# Substitutions in a nanobody against a HicB-like antitoxin

The starting design is a 122-residue nanobody modelled against a bacterial protein with a HicB-like antitoxin domain.

Target sequence: MLYPAYVHIGDDQHAHGVTIPDFPGCFSAADEWEDLPHMIQEAAEVYFEGEDMPVPAPTPLEQLAANPEYQGGVWLLVDIDLSKLKVKAKRVNITMSENLLHEIDRYAEQYHMTRSGLLAQAADQYIHRKQSA

Starting nanobody: QVQLQESGGGLVQPGGSLRLSCSASGSISSINIVGWYRQALGKQRELVANILSSGFTYYIDSVKGRFTISRDNAKNMVYLQMNSLKPEDTAVYFCNALRLVSSTTPRFDKYWGQGTQVTVSS

Here is the predicted structure of the unmutated complex.
Amino acid sequence: MLYPAYVHIGDDQHAHGVTIPDFPGCFSAADEWEDLPHMIQEAAEVYFEGEDMPVPAPTPLEQLAANPEYQGGVWLLVDIDLSKLKVKAKRVNITMSENLLHEIDRYAEQYHMTRSGLLAQAADQYIHRKQSA
Amino acid sequence: QVQLQESGGGLVQPGGSLRLSCSASGSISSINIVGWYRQALGKQRELVANILSSGFTYYIDSVKGRFTISRDNAKNMVYLQMNSLKPEDTAVYFCNALRLVSSTTPRFDKYWGQGTQVTVSS
């Protein structure tokens, strides 16, 4: 979904700084323009992580651009994947084979992940694999 | 002012491991975004991984499951653990830090290290 992003263009000493007005207090930055979209996506994911709130709809750009408090920057429309914004975590009990659980825990330890983090990431990748193809 | 210095680069065989370290001259607890970039010979510098002050991590697809970024605020250190190294991981690796200095613009100060060479060769 496209959201207006307000960008203060960087220079030799500053990164490109970004805020999403529809997500008050959501800030991001990147040194390179090509990195900014995924940095914004990450910031949005952090902003909504564990929150029990609806994601705000985008405000029309012409309405935001008319606000005199936005000075010295530029506006972009950025595609934010709302499906990746984590909902409030819910505790669940699951059953699986001891061999698989051991493999999961070894992998998680080797790569500095939690058991639940690994399982959530793997399930998300599997569920959406056809959409990326 | 934050000054960054990388260490831990070197020559390693395919399938080997290296741990890159980035020391900061100031407190990294105030740094919003810390990342590792790499630049292979004749290529543009690319993001490898970043870690936010919240602890949220991001990795490019080519390193997922092999590389782990972490930060130790008490030691002012950021690490990149690189496992299962491949020849295509050969590059100069740079530590990068972005600090929010004004929320109203918004404005981020940027800091780069000097880089450390990682060479993966058979």

Residues are numbered sequentially along each chain, without an antibody numbering scheme. The nanobody's CDR3 loop lies across the target's strands at G17–T19 and F27–A30, reaching the loop residues D11–A15 and D31. CDR2, with help from CDR1 and the framework, rests against the target's helix from H38 to V46.

Every structure and binding outcome here is a prediction, with no experimental measurement behind it. Each mutant is built on and compared with the baseline, the best design so far.

## P106->S

P106 in CDR3 sits against the target's G17, V18, T19 and F27. Serine here is predicted to be deleterious, so proline stays. The mutant has no reliable pose, but serine plausibly gives up both the ring's nonpolar surface and its restraint on the loop.

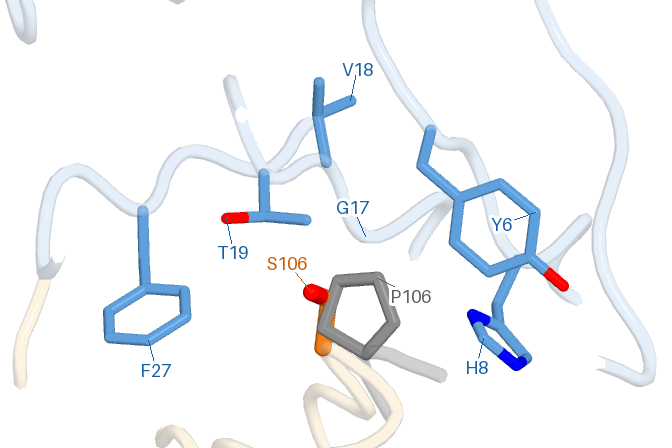
P106->S, with the old side chain in gray, the new one in orange and target residues including G17, V18, T19 and F27 in blue. Only one of the repeated predictions is pictured each time, with dashes for its possible hydrogen bonds; only those that persist from model to model count as bonds in the text.

## S54->A

S54 in CDR2 only grazes the target's V46. The change to alanine is predicted to be neutral, and the baseline is unchanged. Alanine brushes V46 just as lightly, suggesting that the hydroxyl contributes little.

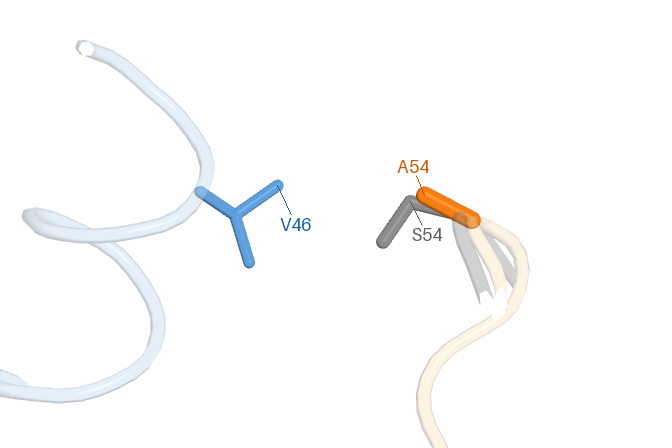
S54->A beside the target's V46.

## S103->I

S103 in CDR3 rests on the target's F27. The isoleucine mutant comes out behind in the prediction and is set aside. It still meets F27, but the nanobody's L98 loses contact with the target's A30, so the added bulk may shift the loop.

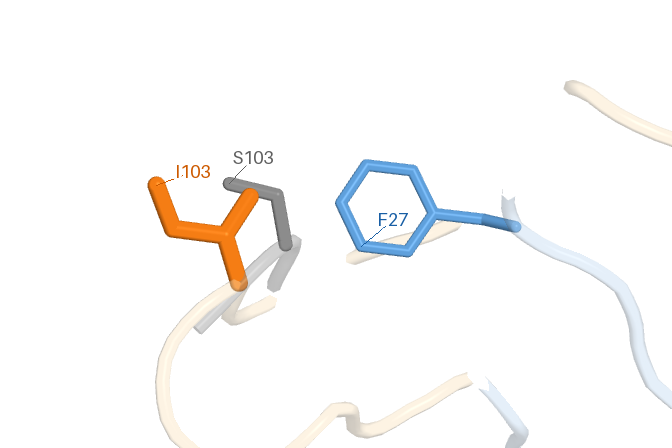
S103->I beside the target's F27.

## F56->R + L98->R

F56 in CDR2 lies along the target's E42, E45 and V46, while L98 in CDR3 touches its A15, A29 and A30. Two arginines are predicted to be very harmful, and neither is kept. No dependable pose emerges. Long, charged side chains may fit poorly despite the acidic residues nearby, though either substitution could be responsible.

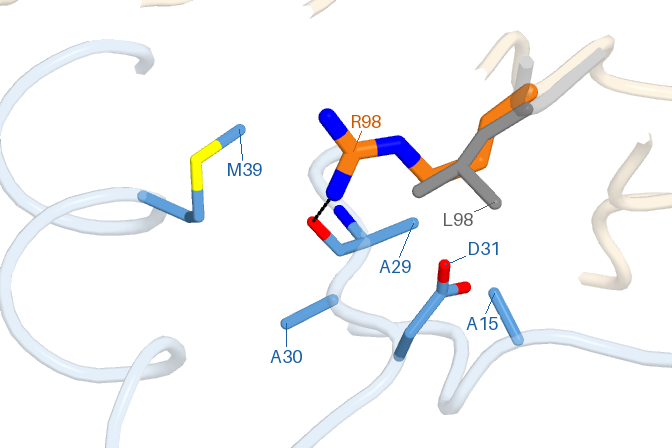
L98->R among the target's A15, A29, A30, D31 and M39.

## N96->R + K110->S

In CDR3, N96 hydrogen-bonds to the target's D31. K110 forms a salt bridge with that same aspartate, runs along the target's D12–A15 and hydrogen-bonds to the backbone of D11 and Q13. The mutant comes out far behind in the prediction and is dropped. It cannot be placed with confidence. Losing the lysine's network is a likely cause, but arginine at 96 could also interfere.

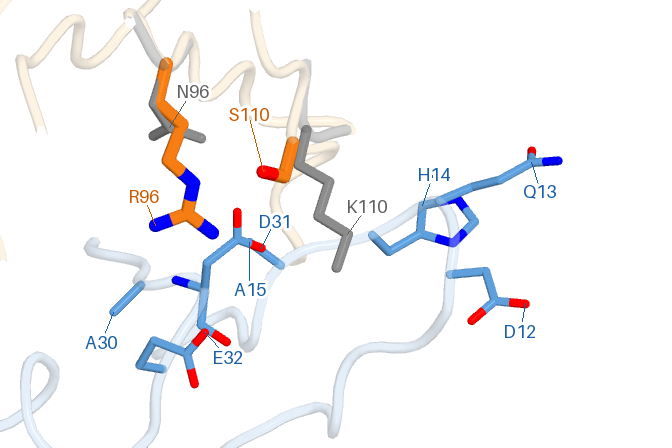
N96->R + K110->S, laid onto the earlier design's pose, near the target's D12–A15 and D31.

## S103->T + R107->E

S103 touches the target's F27, and R107, also in CDR3, hydrogen-bonds to its H8 and H14. The pair is predicted to be beneficial and becomes the baseline.

T103 keeps the F27 contact with less bulk than isoleucine. E107 bonds to H14 alone, while the target's H8 gains a hydrogen bond to the backbone of the nanobody's P106. The shorter glutamate may let the loop settle against H8, although neither substitution is tested alone.

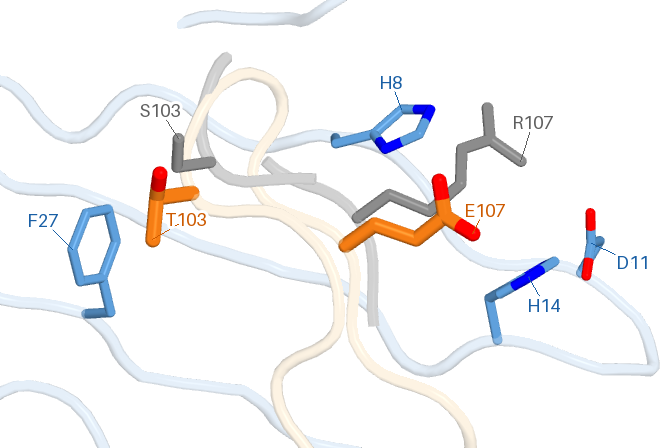
S103->T + R107->E with the target's H8, D11, H14 and F27.

## S102->D + F108->W

In CDR3, S102 makes no lasting target contact. F108 covers the target's G17, F27, S28 and A29, and pairs backbone to backbone with A15. The substitutions are predicted to be harmless but bring no gain, so the baseline stands.

Tryptophan keeps most of these contacts, losing G17 and adding a hydrogen bond to the S28 backbone. Elsewhere, the nanobody's N50 and T105 gain hydrogen bonds, P106 and D109 lose theirs, and I33 leaves the target's A29. These changes may roughly cancel.

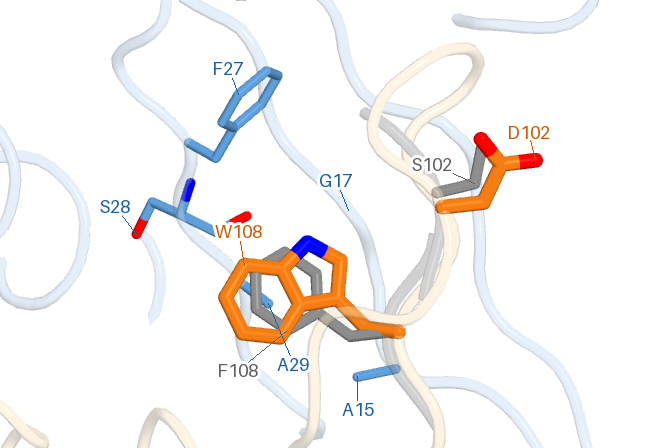
S102->D + F108->W, with the old binder laid onto the new pose, near the target's A15, G17 and F27–A29.

## S102->A + F108->M

The same positions change again: S102, with no steady partner, and F108, whose ring lies on the target's strands. This combination is predicted to be strongly deleterious and is discarded. There is no trustworthy pose to inspect. Since tryptophan is tolerated at 108, the likeliest explanation is that flexible methionine cannot replace a flat aromatic ring.

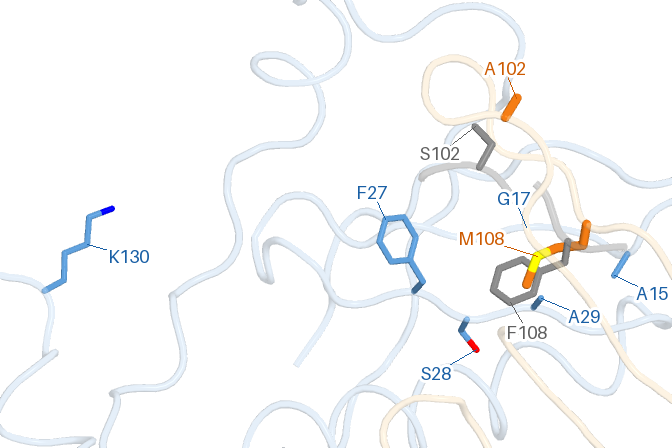
S102->A + F108->M with target residues including A15, G17 and F27–A29.

## P106->L + F108->T

P106 and F108 both touch the target's G17 and F27, and together cover much of the strand surface. The mutant falls far behind in the prediction, so both are retained. Its placement is uncertain, but removing both rings probably disrupts the loop's shape and its nonpolar contact.

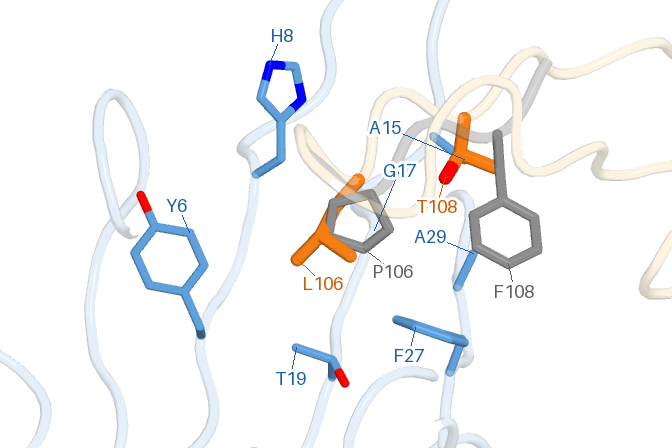
P106->L + F108->T with target residues including H8, G17, T19 and F27.

## N50->K

N50 in CDR2 leans on the target's M39. Lysine is predicted to be harmful and is not adopted. It keeps the M39 contact and adds a salt bridge to the target's E42, so the contacts do not explain the loss. The cost of partly burying a charge may outweigh the new pairing.

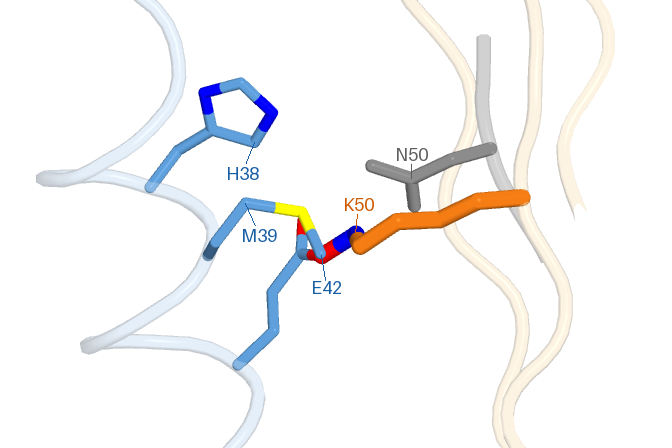
N50->K beside the target's H38, M39 and E42.

## L98->Q

L98 touches the target's A15, A29 and A30, next to D31. Glutamine comes out ahead in the prediction and joins the baseline.

Q98 keeps only the A15 contact. Meanwhile the nanobody's Y37 and S54 settle against the target's D31 and V46, respectively, and its L47 leaves the target's H38. A neutral polar side chain may suit this edge of the strands and allow a small shift in seating.

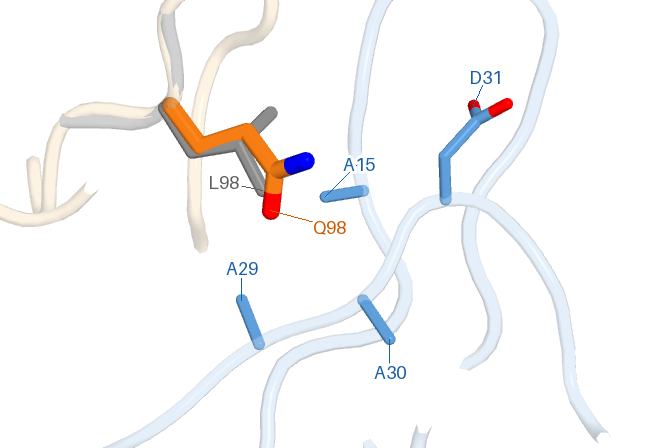
L98->Q, with the old binder laid onto the new pose, near the target's A15 and A29–D31.

## V34->L + F56->S

V34 in CDR1 has no stable target contact, whereas F56 lies over the target's E42, E45 and V46. The pair is predicted to be helpful and is carried forward.

L34 also stays off the target, and S56 hydrogen-bonds to E42. The nanobody's L52 now meets E42, while its Y58 no longer does. A small hydroxyl side chain may suit this acidic patch better than a phenyl ring, though L34 could contribute from within the fold.

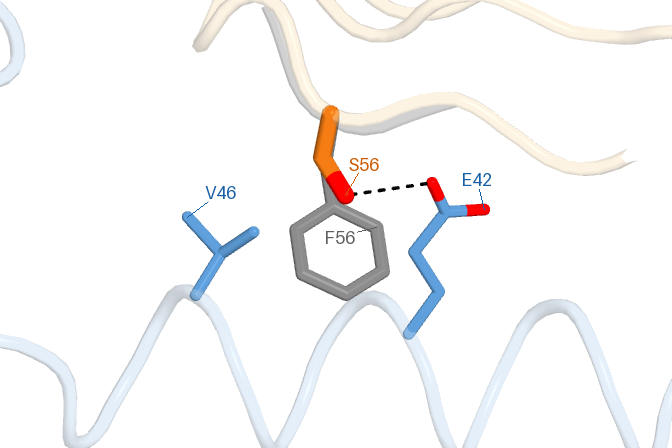
F56->S, with the old binder laid onto the new pose, beside the target's E42 and V46.

## S54->K + L100->V

In this baseline, S54 in CDR2 touches the target's V46, and L100 in CDR3 touches its F27. The mutant is predicted to be highly deleterious and is rejected. It has no convincing pose. A charge beside V46 or a shorter reach toward F27 could each be to blame.

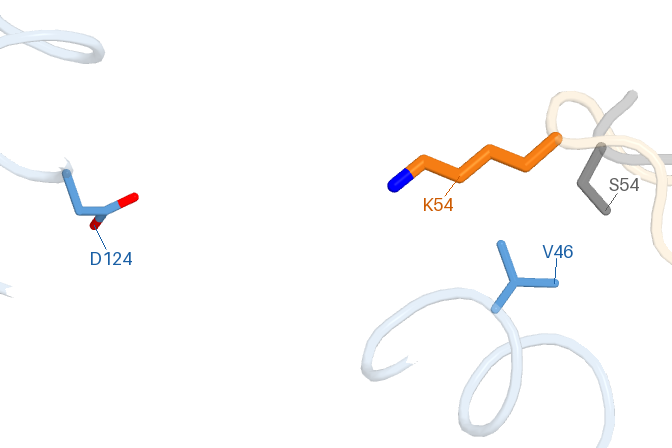
S54->K with the target's V46 and D124.

## I33->L + S56->K

I33 in CDR1 bridges the target's A29 and M39, while S56 bonds to its E42. This mutant comes out far behind in the prediction, leaving the baseline in place.

K56 reaches V46 and forms salt bridges with E42 and E45 on the target. However, L33 loses A29, and the nanobody's Q98 loses a contact with A30 that the baseline has regained. Poorer seating on the strands may outweigh the charge pairs, and either substitution could cause it.

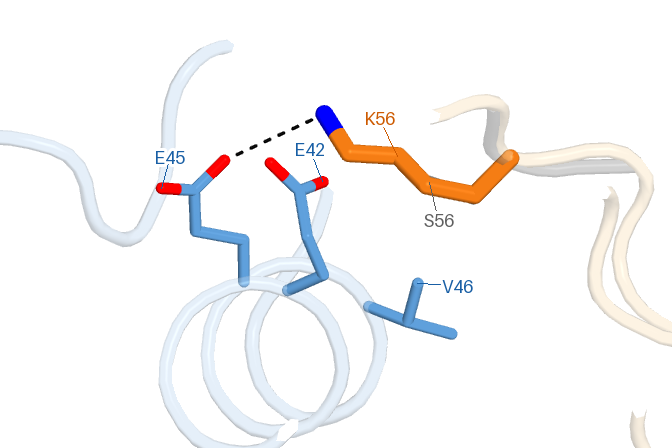
S56->K, with the old binder laid onto the new pose, beside the target's E42, E45 and V46.

## S53->L + S56->I

In CDR2, S53 has no persistent target contact, and S56 offers a hydrogen bond to the target's E42. The pair is predicted to be deleterious and is not kept. L53 finds no partner, while I56 touches E42 and V46 without that bond. This fits a preference for a small polar residue at 56, though L53 may also carry a cost.

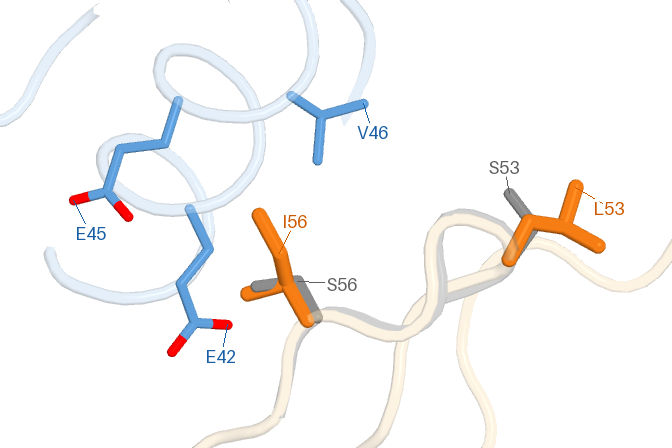
S53->L + S56->I, with the old binder laid onto the new pose, near the target's E42, E45 and V46.

## The final design

The best design carries V34->L + F56->S + L98->Q + S103->T + R107->E. It comes out far ahead of the starting nanobody in the prediction, and its interface is modelled with confidence.

Final nanobody: QVQLQESGGGLVQPGGSLRLSCSASGSISSINILGWYRQALGKQRELVANILSSGSTYYIDSVKGRFTISRDNAKNMVYLQMNSLKPEDTAVYFCNAQRLVSTTTPEFDKYWGQGTQVTVSS

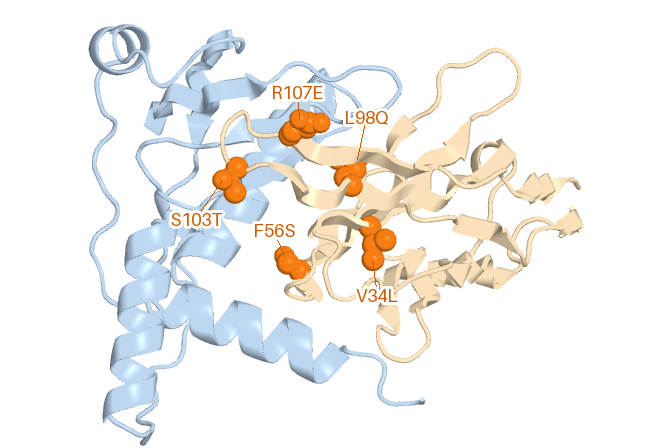
The final complex, with the target in pale blue, the nanobody in pale orange and the substituted side chains as orange spheres.

## What this target wants from a binder

The predictions favor a CDR3 that covers the target's strands around G17 and F27, with proline at 106 and an aromatic ring at 108. Beside this core, they favor keeping K110 against the target's D11–H14 loop and D31, and acidic residues at 107 and 109 bonded to its H14.

Around those anchors, modest polar side chains fare best: glutamine at 98, threonine at 103, and serine at 56 facing the target's E42. Only glutamine is tested alone, so the others are best kept with their partners, E107 and L34.

The predictions argue against removing the central rings, placing isoleucine at 103, or adding positive charge simply because the target is acidic here. Every mutant that introduces lysine or arginine comes out behind, even when new salt bridges form.